Interviewer: The target is a lipocalin-like domain-containing protein from Bacteroidota.

Target sequence: MALLVLSLVACESDDPSENPVAIRDKYLGQWNVTENTGINHPQFYQVNIVAGDADDEIVIEGLYNEVNSKVVALVSGTQLSIPNQNSAGISYVGSGTANADYSQIALSFTANDGSGPDQIEAVLVP

Starting minibinder sequence: SFIKEIVKKLIDIVRYINRPLFDIQEFLIIEKNELKKEGDGPGSKEKQKIIQFQIKFLQRIITPLKRLLRFLLKIEKQLQ

Designer: Every structure and binding effect we discuss is computed, not measured.

Interviewer: Is the binder mutation Lys66Asn bad news for binding?

Designer: No, good news: predicted binding rises. On the binder's second helix, lysine packs on target Asn40 and hydrogen-bonds to the backbone of target Tyr64. Asparagine keeps the Asn40 contact and bonds to target Gln43 instead. A short amide may suit these amide neighbours, though contacts also shift elsewhere. This candidate becomes the incumbent, the design we build on and compare against.

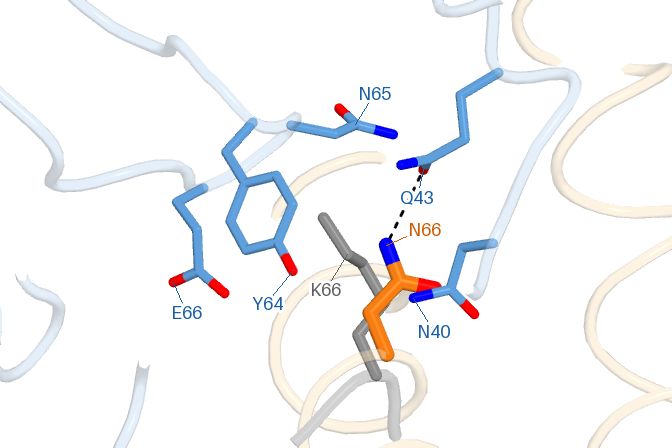
Lys66Asn near target Asn40, Gln43 and Tyr64, with the old side chain gray, the new one orange and target residues blue. Here and below, any dashes link polar atoms that lie close in one sampled model; the description keeps to bonds found in a majority of the models.

Interviewer: Is Arg67Pro likely to gain or lose affinity?

Designer: Likely to lose a great deal, so it is dropped. Arginine forms a salt bridge with target Glu66, bonds to the target's Ala88 backbone and lies against its Ile90. With proline, no reliable bound arrangement emerges. It removes the charge and may also distort the helix.

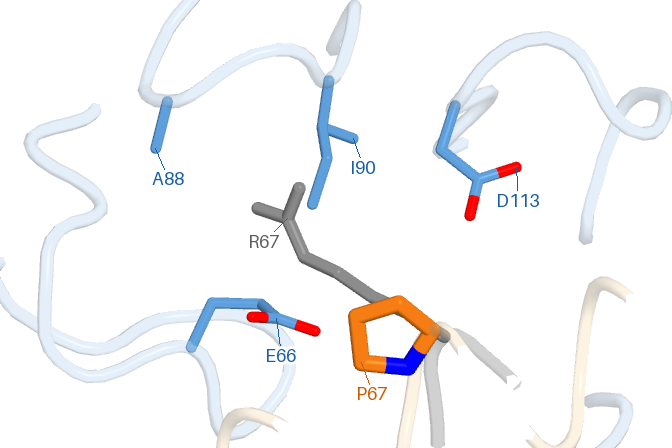
Arg67Pro near target Glu66, Ala88 and Ile90.

Interviewer: Will the target be bound less tightly after Gln52Met/Arg60Glu?

Designer: No, about equally tightly in the prediction, so the incumbent stays. Methionine gives up glutamine's hydrogen bonds to target Gln30 and Gln46, and only grazes Gln30. Position 60 rests on target Val67 with either charge. Neither original side chain seems essential, unless the effects cancel.

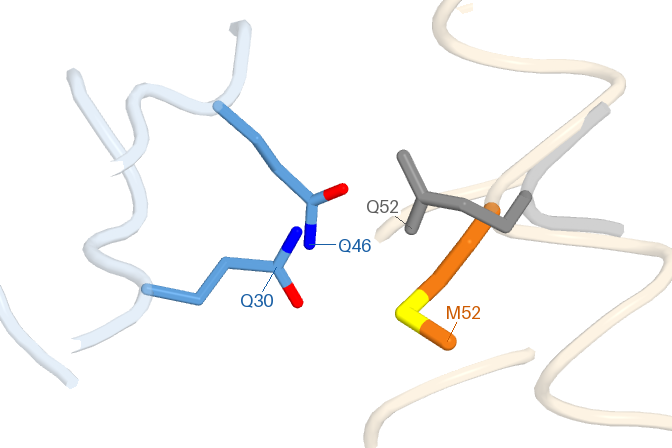
Gln52Met near target Gln30 and Gln46.

Interviewer: How does Lys74His affect recognition of the target?

Designer: Predicted recognition improves, and this becomes the incumbent. Near the end of the second helix, lysine touches target Ser115 and bonds to the backbone of target Gly114. Histidine both touches Ser115 and bonds to its backbone. The compact ring may settle against this loop more readily than a flexible lysine.

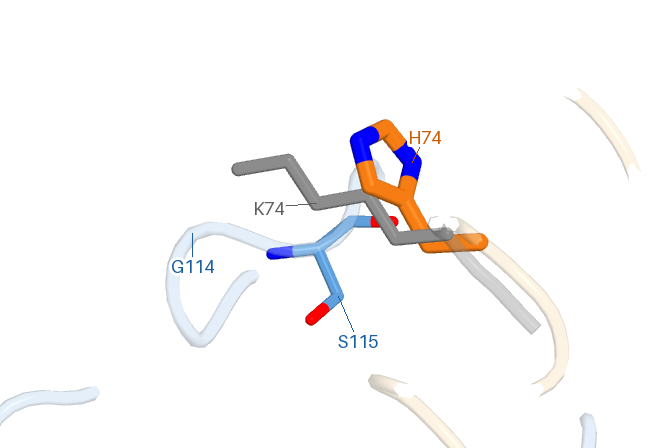
Lys74His near target Gly114 and Ser115.

Interviewer: What happens when the binder carries Ile55Leu/Thr63Asp/Phe71Met?

Designer: Predicted binding deteriorates sharply, and we discard it. Threonine bonds to the target backbone at Asn65 and Val67, whereas aspartate loses those bonds and brings negative charge close to target Glu66. Positions 55 and 71 lose faint contacts with target Gln46 and Ser115. Repulsion is a plausible cause, but the mutations aren't separated.

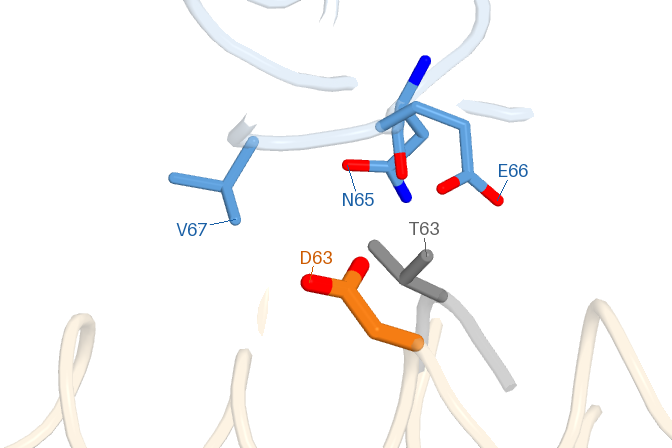
Thr63Asp near target Asn65, Glu66 and Val67.

Interviewer: Is Gln59Tyr bad news?

Designer: Yes, modelled binding suffers, so glutamine stays. It hydrogen-bonds to target Asn65 and touches target Val67. Tyrosine loses that bond but reaches the target backbone at Gln46 and Gly62, and lies along more of the loop. The added contacts don't explain a loss; perhaps the ring is awkward to accommodate.

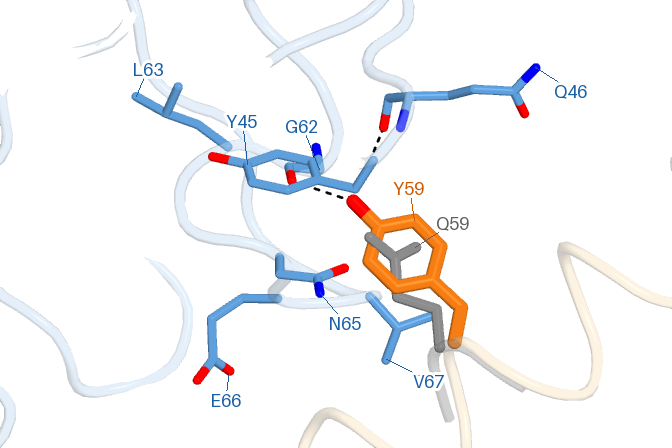
Gln59Tyr near target Gln46, Gly62, Asn65 and Val67.

Interviewer: Would Leu73Phe gain or lose affinity?

Designer: It is expected to lose affinity, and is set aside. Leucine only brushes target Ile39, while phenylalanine sits against it. However, binder Arg67 loses contact with target Ile90, so the larger ring may disturb the helix's seating elsewhere.

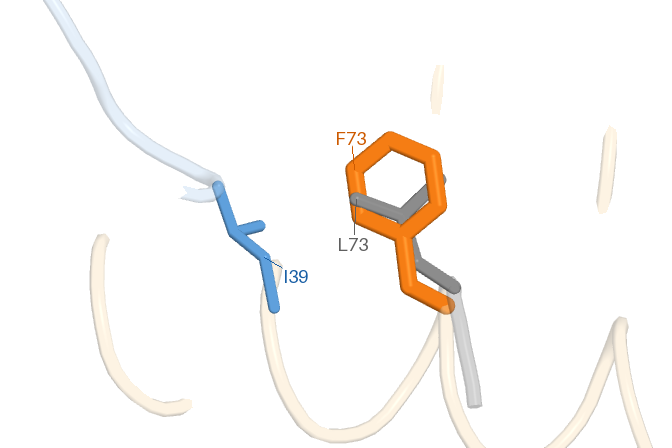
Leu73Phe near target Ile39.

Interviewer: Will binding be less tight after Ile55Thr?

Designer: No, it is predicted to be about as tight, and the incumbent stays. Isoleucine just reaches target Gln46, and the smaller, polar threonine has no lasting target contact. That marginal contact apparently contributes little.

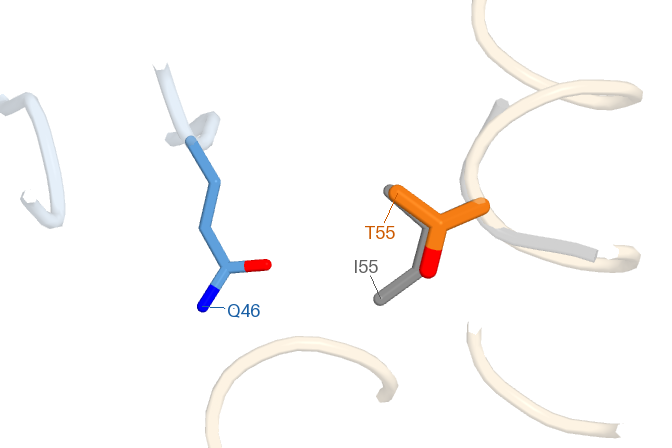
Ile55Thr near target Gln46.

Interviewer: Help me understand the effect of Glu26Phe/Gln52Tyr/Asn66Leu on recognition.

Designer: Predicted recognition is essentially the same, so none is kept. On the first helix, position 26 lies against target Phe44 either way. Tyrosine replaces a hydrogen bond to target Gln30 with packing. Leucine loses the bond to target Gln43 but nestles against the target's Asn40, Gln43 and Asn65. Packing may compensate for the lost bonds.

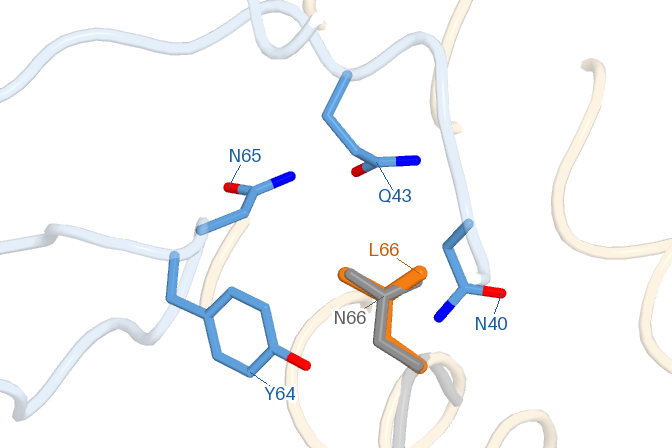
Asn66Leu near target Asn40, Gln43 and Asn65.

Interviewer: What happens to binding with Arg67Gly?

Designer: It is predicted to deteriorate greatly, with no dependable bound structure, so arginine stays. Glycine cannot supply the salt bridge to target Glu66 or the contacts with target Ala88 and Ile90. Together with proline, this suggests arginine is an anchor, although both replacements are also poor helix formers.

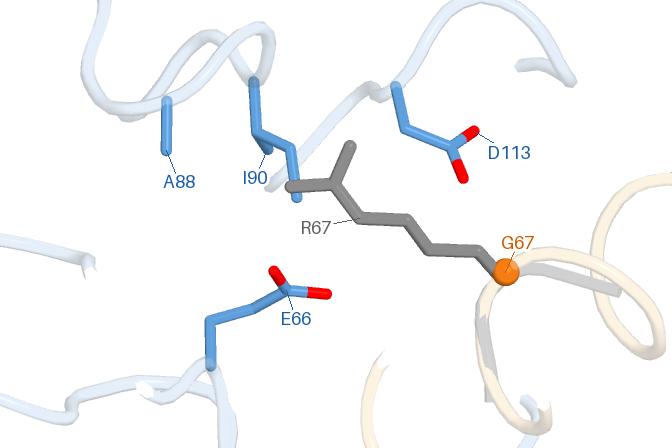
Arg67Gly, laid onto the earlier design's pose, near target Glu66, Ala88 and Ile90.

Interviewer: Is Leu73Ile bad news for binding?

Designer: No, the prediction is neutral, and leucine stays. Both side chains only skim target Ile39. Unlike phenylalanine, isoleucine preserves the size, which may be why it is tolerated.

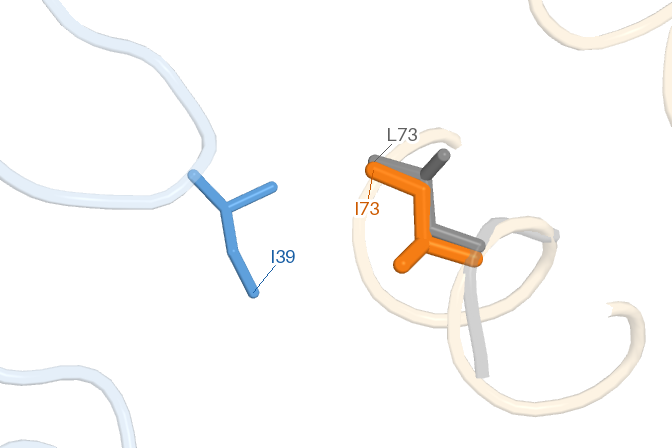
Leu73Ile near target Ile39.

Interviewer: Assess whether Asn66Phe gains or loses affinity.

Designer: It likely loses a lot, and is rejected. The ring contacts target Asn40, Gln43 and Tyr64 but cannot keep the hydrogen bond to Gln43. Meanwhile, binder Arg67 loses target Ala88 and Ile90, and binder Arg70 loses target Ile39. Since the leucine-containing candidate holds level without that bond, bulk displacing the arginines seems the likelier problem.

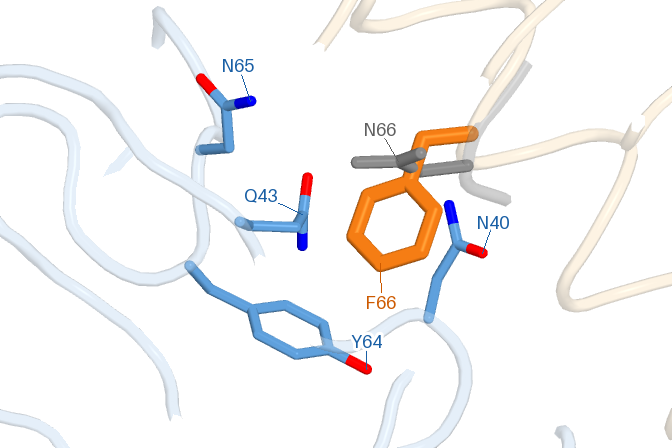
Asn66Phe near target Asn40, Gln43 and Tyr64.

Interviewer: Will the target be held less tightly after Gln25Ile/Ile29His/Leu69Asn?

Designer: Yes, far less tightly in the model, so the incumbent stands. Isoleucine at 25 touches target Phe44, giving up glutamine's bond to target Asn65 and its contact with target Tyr45. Histidine at 29 keeps target Gln46 but also loses Tyr45. Asparagine at 69 turns a faint contact with target Asn40 into a hydrogen bond. The first helix may lose its fit against the target strand, but no single mutation can be blamed.

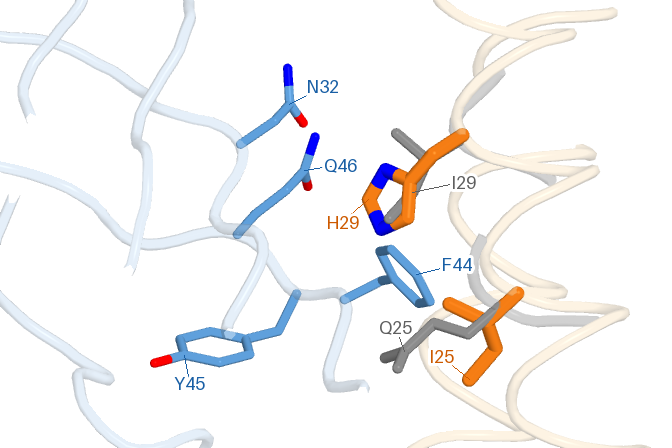
Ile29His and Gln25Ile near target Phe44, Tyr45 and Gln46, with the old binder laid onto the new pose.

Interviewer: What does Pro20Ala/Arg60Gln do to recognition?

Designer: It improves in the prediction, and both mutations enter the incumbent. Position 20 has no stable target contact either way, and position 60 still rests on target Val67. Elsewhere, binder Ile29 gains target Phe44, while binder Lys32 loses its bond to target Gln30. These contacts don't clearly explain the gain. Replacing proline may steady the first helix, but that isn't tested alone.

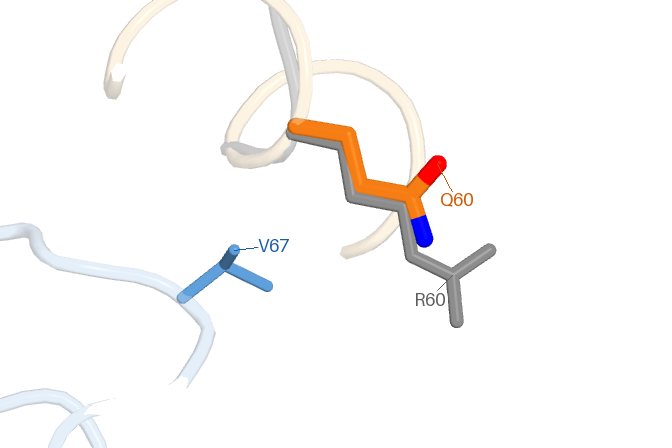
Arg60Gln near target Val67.

Interviewer: What happens when the binder carries Gln25Met/Ile62Val?

Designer: Binding probably deteriorates, and we keep neither. Methionine only grazes target Phe44 and Asn65, losing glutamine's bond to Asn65 and its packing on target Tyr45. Position 62 remains barely in reach of target Gln43 and Asn65. Both candidates lacking binder Gln25 fare worse, which hints that its amide matters, though each has other mutations.

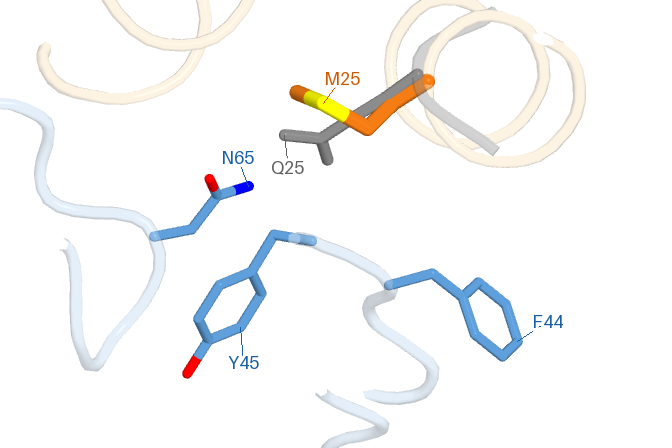
Gln25Met near target Phe44, Tyr45 and Asn65.

Interviewer: Is Phe22Leu/Glu34Ala/Gln59Val bad news?

Designer: No, computed binding rises, and this becomes the incumbent. Leucine keeps phenylalanine's contact with target Gln43 but leaves target Asn40, whose backbone now bonds to binder Arg19. Valine rests on target Val67, as glutamine does, making a nonpolar pairing. Position 34 stays off the interface. Binder Asn33 also regains a bond to target Asn32. Smaller side chains may let the helices seat better, but the credit belongs to the set.

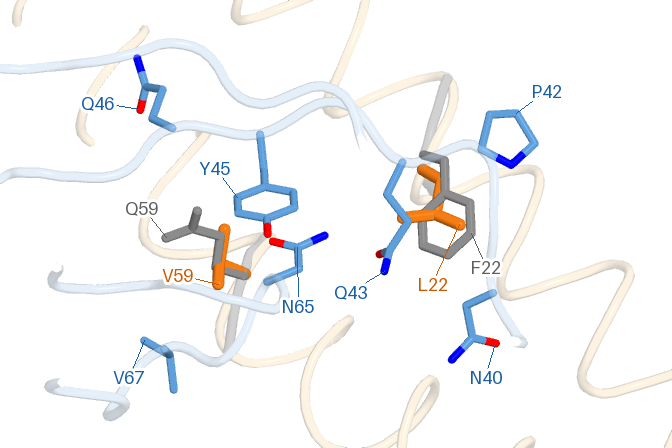
Phe22Leu and Gln59Val near target Asn40, Gln43 and Val67.

Interviewer: Is Glu26Gln likely to gain or lose affinity?

Designer: Likely neither, so glutamate stays. Both side chains lie against target Phe44, suggesting that this contact depends on the side chain's body more than its charge.

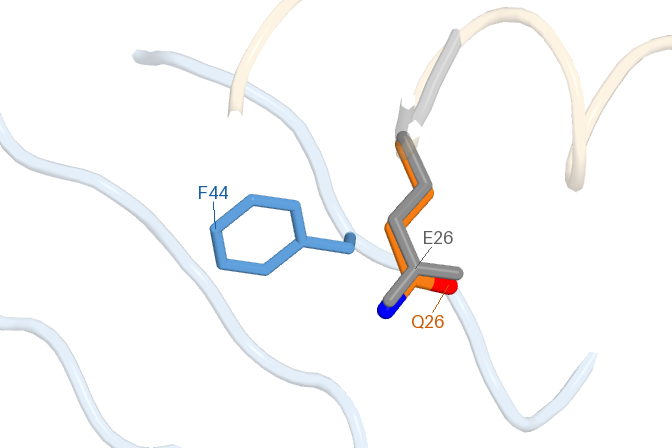
Glu26Gln near target Phe44.

Interviewer: Will binding be less tight after Arg19Asn/Leu22Gln/Phe71Asn?

Designer: Yes, less tight by prediction, and the incumbent stays. Arginine bonds to the target backbone at Asn40, His41 and Pro42, and the shorter asparagine loses hold of that loop. Glutamine at 22 adds bonds to target Gln43 and the Phe44 backbone, while position 71 stays marginal near target Ser115. Losing arginine's reach may outweigh the new bonds, though it isn't isolated.

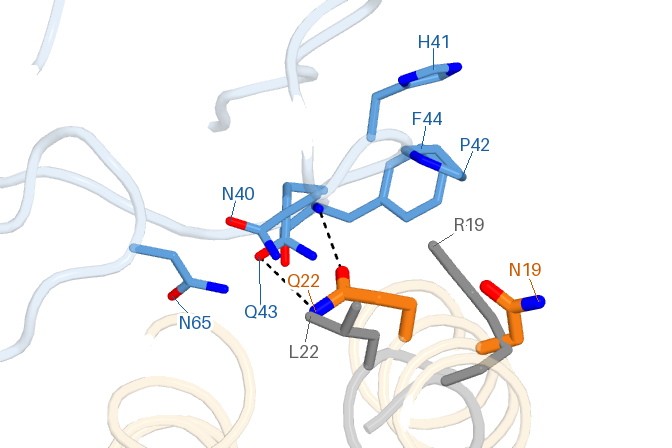
Leu22Gln and Arg19Asn near target Asn40, His41, Pro42, Gln43 and Phe44.

Interviewer: How does Val59Leu/Phe71Tyr affect recognition?

Designer: Modelled recognition looks essentially the same, and neither is adopted. Leucine keeps target Val67 and adds target Asn65, while tyrosine, like phenylalanine, hardly reaches target Ser115. Nearby hydrogen bonds come and go without evident benefit.

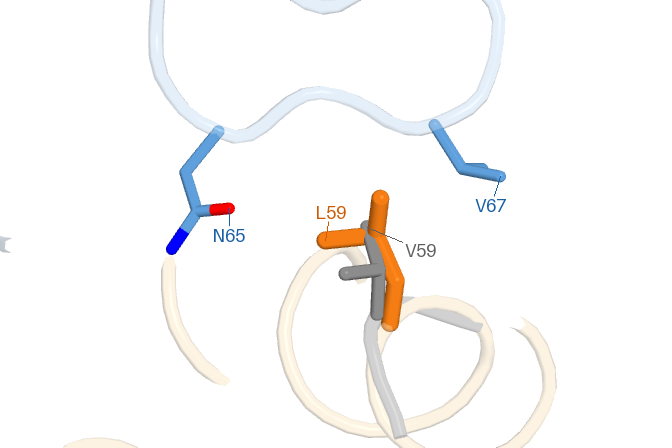
Val59Leu near target Asn65 and Val67.

Interviewer: Which design is best overall?

Designer: The incumbent, carrying Pro20Ala/Phe22Leu/Glu34Ala/Gln59Val/Arg60Gln/Lys66Asn/Lys74His. It is predicted to bind far better than the start, with a confidently modelled interface.

Final sequence: SFIKEIVKKLIDIVRYINRALLDIQEFLIIEKNALKKEGDGPGSKEKQKIIQFQIKFLVQIITPLNRLLRFLLHIEKQLQ

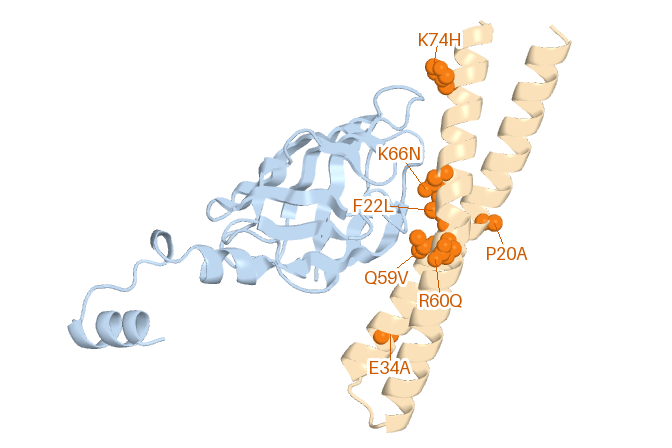
The final complex, with the target pale blue, the binder pale orange and side chains that differ from the start as orange spheres.

Interviewer: What does this target want from a binder?

Designer: The predictions favor a second helix with positive charge facing the target's acidic residues. Binder Arg67 pairs with target Glu66, and binder Arg70, never mutated here, pairs with target Glu66 and Asp113. Around them, they favor an uncharged threonine at 63 bonding to the target backbone, a compact residue such as asparagine at 66, a modest aliphatic side chain at 59 against target Val67, and histidine at 74 against target Ser115.

On the first helix, they favor a long arginine at 19 reaching the target's Asn40 to Pro42 loop, leucine at 22, glutamine at 25 bonding to target Asn65, and isoleucine at 29 across target Phe44 to Gln46. That evidence comes from combined mutations and is less certain. Binder positions 26, 52, 55 and 60 look tolerant.

The predictions argue against proline or glycine at 67, aromatic rings at 59, 66 or 73, and probably negative charge at 63. Extra contacts offer no reliable gain here, particularly when they disturb the arginines.